Side-chain substitutions in a nanobody against a Hoeflea thioesterase

The starting design was a 113-residue nanobody (VHH) directed at the Tol-Pal system-associated acyl-CoA thioesterase of Hoeflea. Nothing was tested at the bench: all structures and effects on binding came from computation.

Target sequence: MKETLAGELAGNGHRLMQRVYYEDTDFSGVVYHARYLHFLERGRTDFLRCLGINQSELAGGDGDGLAFVVYHIDITFRAAARMDDILEIKTEPARLTGVRLVLDQKIVCNDKELIDATVTVATVDRQGRLTRMPKDTAHMFGF

Starting nanobody: QVQLQESGGGLVQPGGSLRLSCAASGTLISRSSMGWYRQAPGKERELVASINFIGKTIYAESVEGRFTISRDNVKNTLYLQMNSLKPEDTAMYYCRDQTRHSWGQGTQVTVSS

Predicted complex (target, then binder):
Amino acid sequence: MKETLAGELAGNGHRLMQRVYYEDTDFSGVVYHARYLHFLERGRTDFLRCLGINQSELAGGDGDGLAFVVYHIDITFRAAARMDDILEIKTEPARLTGVRLVLDQKIVCNDKELIDATVTVATVDRQGRLTRMPKDTAHMFGF
Amino acid sequence: QVQLQESGGGLVQPGGSLRLSCAASGTLISRSSMGWYRQAPGKERELVASINFIGKTIYAESVEGRFTISRDNVKNTLYLQMNSLKPEDTAMYYCRDQTRHSWGQGTQVTVSS
């Protein structure tokens, strides 16, 4: 069975379209700022799916167990989104330094940048200890 | 479902050249990380060359400078150009869709005088 694709690989990265729903907004009528972290996470998760990297299998599979955990987020809120807006969530690998993967992420609506983020992800083993990303996995990200 | 069919193997003299092909169906190789692996008798299967979805390539040290991985996105076909072949390159060569974790059936390359 071919998996249904929510997002797609594009250029050196990935894009995911996301509609803003009622639950994403607060009383002011705009997206609550913390909700953008959820949108960014969906973009990262779908990017891994498009690459063929299944996080649930990495964490609980037959091997050593490998997980990605957010280590740091630098995020700028440039403009607000509203209910029914269609967001484009973009994710691009910026660099890999052993145990850390840096991703540049953006959220765009109607060609206007709403969110600009740099997300550092650490790779950890089952015990939560930092571990190097396997070379095959790094290559799949584009390195 | 992904199917990979290798061809182009055969017997060649040392110093010669071969071009392996891997025709893919059920996947777009332009959206995948693709690789060539080989397994010689009594040895473990090893990566020979790989090309990721953005087109960046990596090579095993033993083949760098002699082998070139490439792809034709229109024909959905992965290639391995093997030049300056040595007896040590004798192996069964496999195409792999690394993204989908799928393997081809393999094609034999034998370098012998």
């Amino acid at each position: 069975m071919k998996e249904t694709l929510a997002g797609e690989l594009a250029g050196n990265g990935h894009r995911l379209m996301q509609r803003v729903y009622y639950e994403d907004t607060d009383f002011s009528g705009v997206v609550y700022h913390a909700r953008y972290l959820h949108f960014l996470e969906r973009g990262r998760t779908d990017f891994l799916r498009c690459l063929g990297i299944n996080q649930s299998e990495l964490a609980g599979g037959d091997g050593d167990g490998l997980a990605f955990v957010v280590y740091h987020i630098d995020i700028t809120f440039r403009a607000a989104a509203r209910m029914d807006d269609i967001l484009e969530i973009k994710t691009e690998p910026a660099r890999l330094t052993g145990v850390r993967l840096v991703l540049d992420q953006k959220i765009v609506c109607n060609d206007k940048e709403l969110i600009d983020a740099t997300v550092t992800v650490a790779t950890v083993d089952r015990q939560g200890r930092l571990t190097r990303m396997p070379k095959d996995t790094a290559h799949m990200f584009g390195f | 479902q992904v199917q990979l069919q290798e061809s182009g193997g055969g017997l060649v003299q040392p110093g010669g050249s071969l071009r392996l092909s891997c025709a893919a169906s059920g996947t777009l190789i332009s959206r995948s990380s693709m690789g060539w692996y080989r397994q010689a008798p009594g040895k473990e299967r090893e990566l020979v060359a790989s090309i990721n979805f953005i087109g960046k390539t990596i090579y095993a040290e033993s083949v760098e400078g002699r082998f070139t991985i490439s792809r034709d996105n229109v024909k959905n076909t992965l290639y391995l150009q093997m030049n300056s072949l040595k007896p040590e390159d004798t192996a069964m060569y496999y195409c792999r869709d690394q993204t989908r974790h799928s393997w081809g059936q393999g094609t034999q390359v034998t370098v012998s005088s």

Residues are numbered sequentially along each chain, not by an antibody scheme. The nanobody engaged the target mostly through CDR2. Its Ser50 and Asn52 hydrogen-bonded to the target's helical His139, and its Ile58 rested against the same histidine. Nanobody Phe53 lay against target Leu9, Asn12 and Leu51, while Ile54 met the target's loop residues Asn12 and Gly142. From CDR3, Thr99 also reached target Leu51.

Each variant carried one substitution in the nanobody and was compared with the reference, meaning the best design up to that point. The starting design was the first reference.

1. Lys56Met replaced a CDR2 lysine that only grazed target His139, Gly142 and Phe143. The substitution appeared to impair predicted binding and was dropped. The variant could not be placed reliably on the target. Methionine is about as long as lysine but uncharged, so the charge may have mattered, although such faint contacts did not explain the loss.

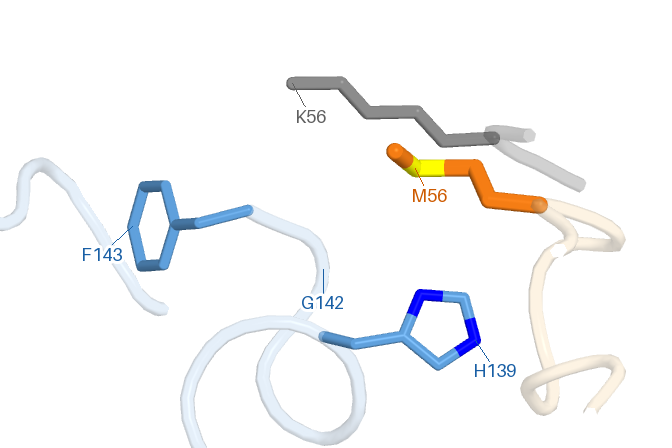
Lys56Met beside target His139, Gly142 and Phe143, with the old side chain in gray, the new one in orange and target residues in blue. Throughout, dashed lines are the polar contacts of just the one model drawn; only those that persist from model to model count as bonds in the text.

2. Phe53Ala cut back to a methyl group the CDR2 ring that lay against target Leu9, Asn12 and Leu51. Introducing it lowered predicted binding, and the reference stood. No dependable bound arrangement emerged. Alanine probably could not reach the leucines that the ring had covered, giving up the benefit of shielding them from water.

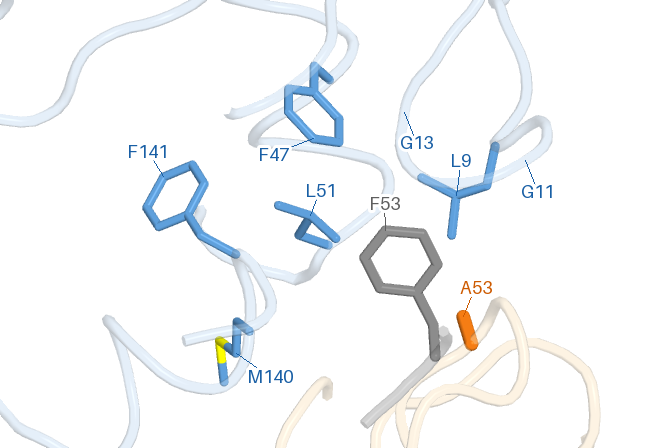
Phe53Ala with target Leu9, Phe47, Leu51, Met140 and Phe141.

3. Ser50Gln lengthened a CDR2 side chain that sat against target His139 and hydrogen-bonded to it. Due to this substitution, the modelled interaction was undermined, so serine stayed. The variant's position on the target was uncertain. Glutamine can also form hydrogen bonds, but its polar group lies farther from the backbone and may not have fitted so close to the histidine.

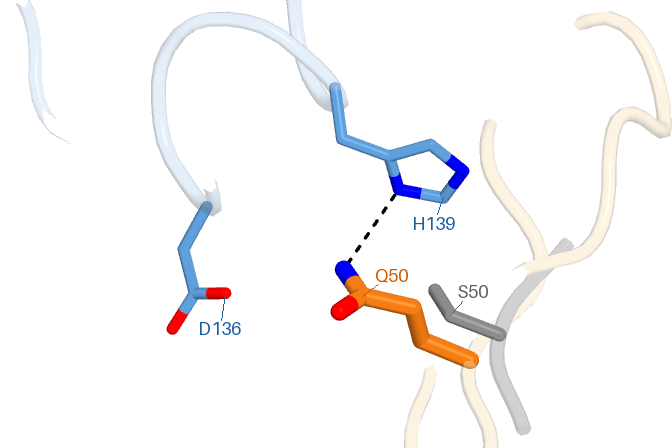
Ser50Gln near target Asp136 and His139.

4. Phe53Trp enlarged the aromatic residue that contacted target Leu9, Asn12 and Leu51. Upon this substitution, the complex was predicted to form more readily, and the variant became the reference. Tryptophan kept those partners, added target Gly13, Phe47 and Phe141, and hydrogen-bonded to the backbone of Met140, while nanobody Ile54 lost touch with target Asn12. The indole probably filled this largely hydrophobic pocket more completely, and its ring NH offered a hydrogen-bond donor that phenylalanine lacks.

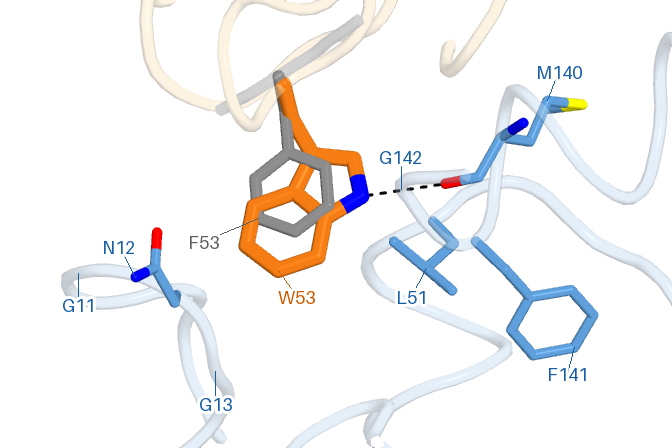
Phe53Trp among target Asn12, Gly13, Leu51, Met140 and Phe141.

5. Ser33Asp put a negative charge in CDR1, where serine had just brushed target Met140. Compared with the reference, now carrying Trp53, it produced much looser predicted binding and was discarded. The model found no convincing placement for it. A carboxylate is costly to strip of water, and a methionine neighbor would have offered little in return.

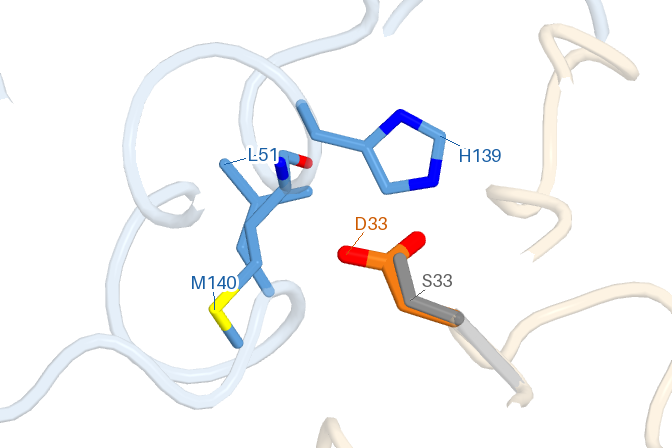
Ser33Asp, overlaid on the reference pose, with target Leu51, His139 and Met140.

6. Ile58Glu exchanged the CDR2 isoleucine resting against target His139 for an acidic residue. With it, the nanobody appeared in the model to bind less tightly, and the reference was unchanged. Glutamate still lay against His139, but nanobody Ser50 no longer fitted as closely to that residue. A flexible, charged side chain may have supported the histidine less well than a compact hydrophobic one.

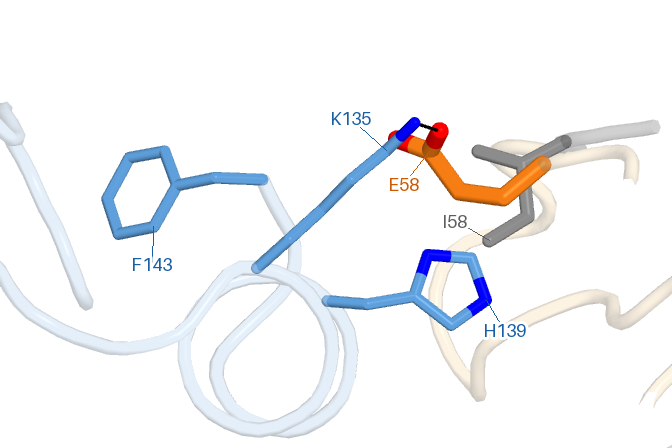
Ile58Glu near target Lys135, His139 and Phe143.

7. Ile58Tyr placed an aromatic ring at the same point of contact with target His139. It appeared to impair computed binding, so isoleucine was retained. Tyrosine made only glancing contact with the histidine despite its greater size. Together with the glutamate variant, this suggested that isoleucine's branched aliphatic shape suited the spot and that bulk alone did not help.

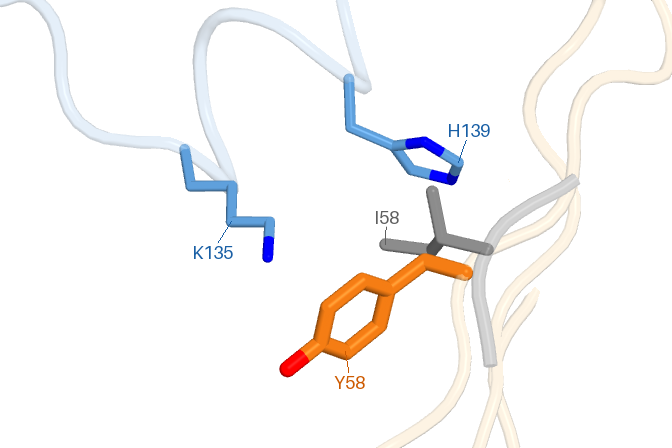
Ile58Tyr beside target Lys135 and His139.

8. Asn52Met removed a CDR2 amide from a position that lay against target His139 and Gly142. The asparagine had hydrogen-bonded to His139 in both directions, with its own backbone and with the histidine's backbone involved. Introducing methionine sharply lowered predicted binding, and the variant was set aside. It had no well-defined position on the target. Methionine cannot reproduce an amide's hydrogen bonds, and its extra length may also have disturbed the close approach of the two chains.

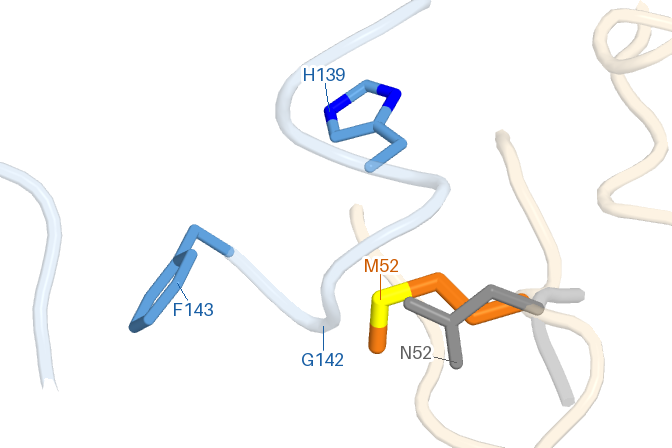
Asn52Met with target His139, Gly142 and Phe143.

9. Trp53Ser put a small polar residue in place of the indole that contacted target Leu9, Asn12, Gly13, Phe47, Leu51 and Phe141 and bonded to the Met140 backbone. Due to this substitution, the predicted interaction was severely undermined, and tryptophan stayed. No trustworthy complex was obtained. Like alanine earlier, serine would have left most of the pocket empty, which pointed to the large ring as an anchor.

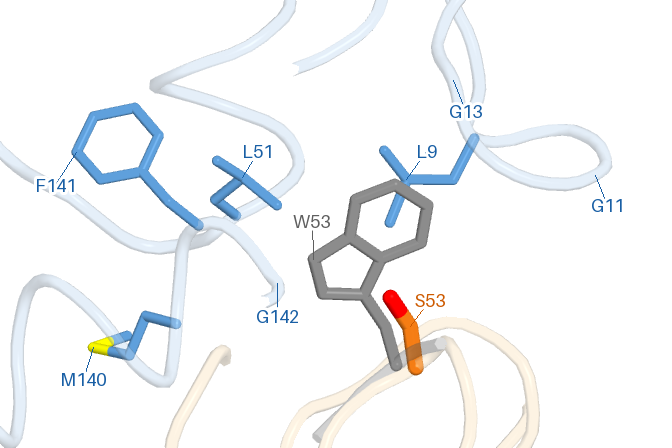
Trp53Ser, overlaid on the reference pose, with target Leu9, Gly13, Leu51, Met140 and Phe141.

10. Ile54Phe introduced a ring at the CDR2 position lying against target Gly142. Upon this substitution, the modelled complex formed less readily, and it was not kept. Phenylalanine touched both Gly142 and Asn12 of the target. Nanobody Lys56 gained contact with target His139, including a hydrogen bond from its own backbone, while Trp53 gained target Gly11 but lost Phe47. The larger neighbor may have shifted the tryptophan in its pocket, at a cost the added contacts did not repay.

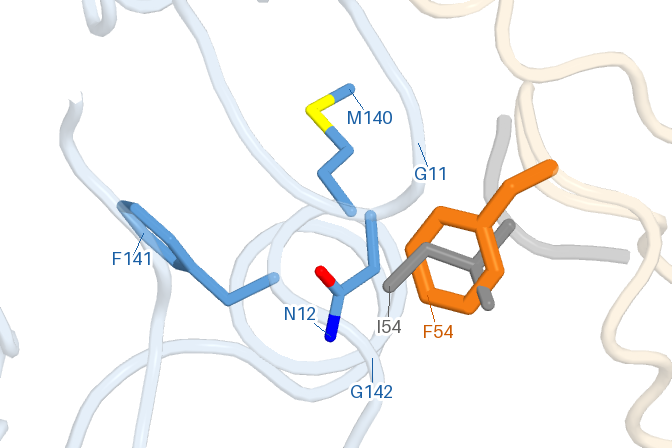
Ile54Phe near target Gly11, Asn12, Phe141 and Gly142.

11. Ser33Lys placed a long, positive side chain where the CDR1 serine lightly touched target Met140. Compared with the reference, it produced far looser computed binding and was rejected. Its placement on the target remained unresolved. Since aspartate had also fared badly, the likely problem was not the sign of the charge but fitting a larger, strongly hydrated group beside the methionine.

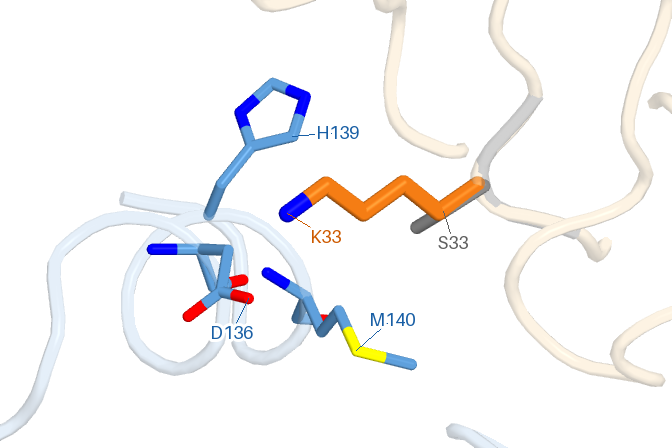
Ser33Lys, overlaid on the reference pose, with target Asp136, His139 and Met140.

12. Ser50Asp swapped the CDR2 hydroxyl that hydrogen-bonded to target His139 for a carboxylate. With it, the nanobody was predicted to bind less tightly, so serine again remained. Aspartate preserved both the hydrogen bond and the close contact with His139, so the contacts did not account for the result. Both aspartate and glutamine are larger than serine and harder to dehydrate, which may have counted against them here.

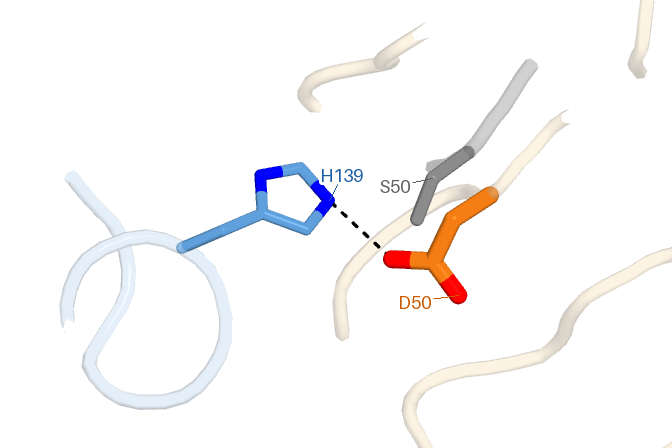
Ser50Asp next to target His139.

13. Trp53Glu put an acid in place of the indole held among target Leu9, Phe47, Leu51 and Phe141 and bonded to the Met140 backbone. It appeared to impair predicted binding greatly, and the reference stood. The model could not settle on a bound arrangement. Glutamate would have brought a charge into hydrophobic surroundings while supplying neither the ring's broad surface nor its hydrogen-bond donor.

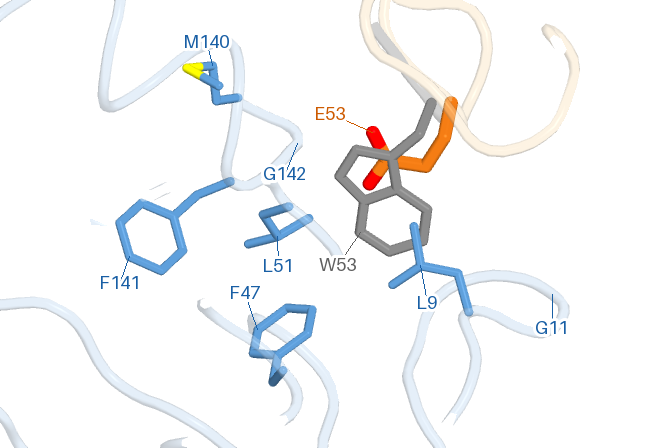
Trp53Glu, overlaid on the reference pose, with target Leu9, Phe47, Leu51, Met140 and Phe141.

14. His101Lys altered a CDR3 residue that hydrogen-bonded to the backbone of target Gly52. Introducing it raised predicted binding, and this variant, with both Trp53 and Lys101, became the reference. Lysine traded the backbone bond for a salt bridge with target Glu57. Its reach and dependable positive charge probably allowed a pairing that the shorter, mostly neutral histidine could not make.

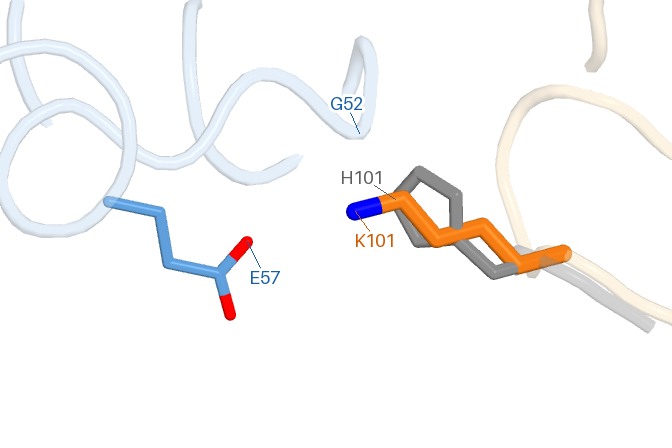
His101Lys with target Gly52 and Glu57.

15. Ser33Thr added a methyl group to the CDR1 residue at the edge of target Met140. Due to this substitution, the modelled interaction was reinforced, and Thr33 joined Trp53 and Lys101 in the new reference. Threonine now sat firmly against Met140. The methyl probably closed a small gap with nonpolar surface, while the side chain stayed short and uncharged, unlike lysine, and avoided aspartate's carboxylate.

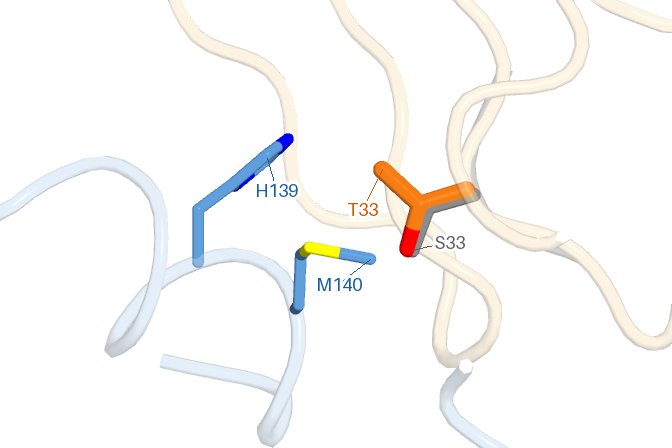
Ser33Thr beside target His139 and Met140.

16. Thr33Gln extended the side chain that now rested against target Met140. Upon this substitution, the complex was predicted to form far less readily, so threonine was kept. Glutamine touched target His139 and Met140 and hydrogen-bonded to the Met140 backbone, but nanobody Trp53 lost a contact it had by then made with target Pro93. The longer side chain may have crowded the site and disturbed the anchor. Being uncharged was evidently not enough at this position.

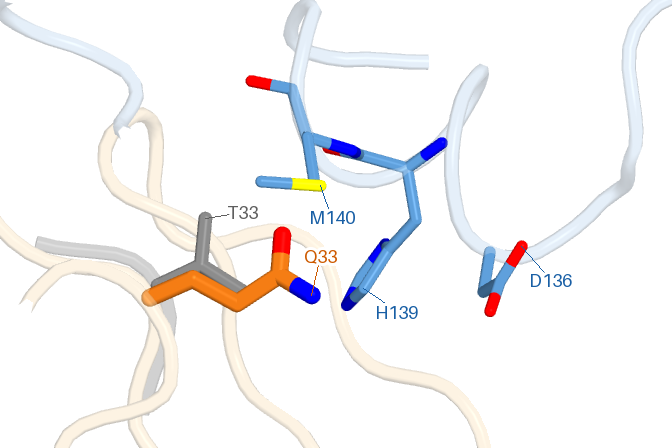
Thr33Gln near target Asp136, His139 and Met140.

17. Ile54Glu brought a negative charge to the CDR2 position against target Gly142. Compared with the reference, it produced much looser predicted binding and was abandoned. The variant had no reliable placement. Glycine offers no side chain to pair with a carboxylate, and nearby backbone carbonyls or the end of the target chain may have repelled it.

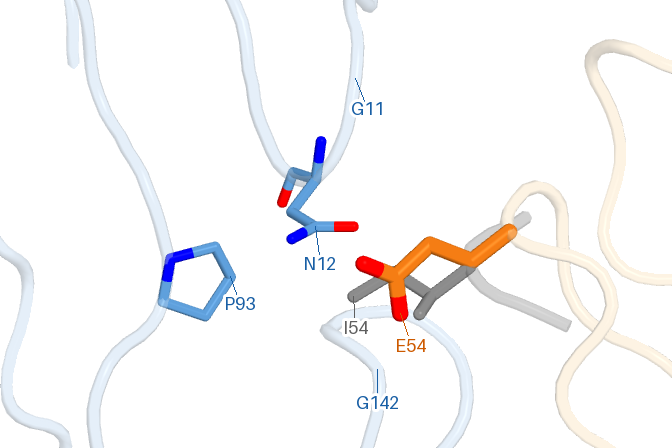
Ile54Glu with target Gly11, Asn12, Pro93 and Gly142.

18. Ile54Thr replaced the same isoleucine beside target Gly142 with a smaller, polar residue. With it, the nanobody appeared in the model to bind about as tightly, and the reference kept isoleucine. Threonine maintained the contact with Gly142 and added a hydrogen bond to its backbone, which perhaps offset the lost nonpolar surface. Both residues branch at the beta carbon, a compact shape that phenylalanine and glutamate lack.

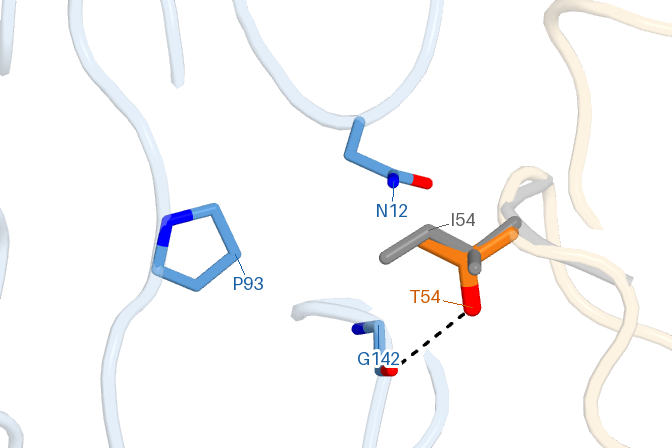
Ile54Thr near target Asn12, Pro93 and Gly142.

The best design overall was variant 15, which combined Phe53Trp, His101Lys and Ser33Thr. Its predicted binding was far better than that of the starting design, and its interface was modelled with confidence.

Final nanobody: QVQLQESGGGLVQPGGSLRLSCAASGTLISRSTMGWYRQAPGKERELVASINWIGKTIYAESVEGRFTISRDNVKNTLYLQMNSLKPEDTAMYYCRDQTRKSWGQGTQVTVSS

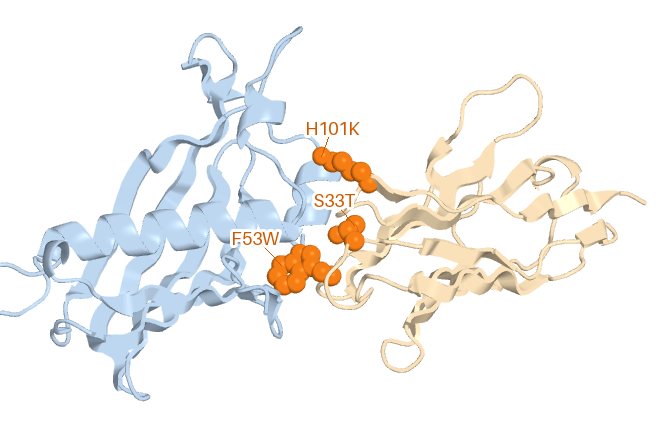
The whole final complex, with the target in pale blue, the nanobody in pale orange and the side chains that differ from the start as orange spheres.

In the final model, nanobody Trp53 contacted target Leu9, Asn12, Gly13, Phe47, Leu51, Pro93 and Phe141 and kept its bond to the Met140 backbone. Nanobody Arg31 formed a salt bridge with target Glu8 and lay against Leu9, while Thr99 still met target Leu51. Neither of these two nanobody positions was varied. The salt bridge from Lys101 was not among the final contacts, so that explanation for its benefit remained tentative.

For this target, the predictions favored an interface carried by CDR2, with a large aromatic at nanobody position 53, best of all tryptophan, filling the hydrophobic pocket. Around target His139, they favored a small hydroxyl at nanobody position 50, an asparagine at 52 and a branched aliphatic residue at 58. They also preferred threonine at 33 against target Met140, a compact beta-branched residue at 54 against target Gly142, and lysine at the peripheral positions 56 and 101. They argued against shrinking the anchor, placing acids at 33, 50, 53, 54 or 58, and putting long or bulky side chains at the close-fitting positions around it, even where these added contacts or a hydrogen bond.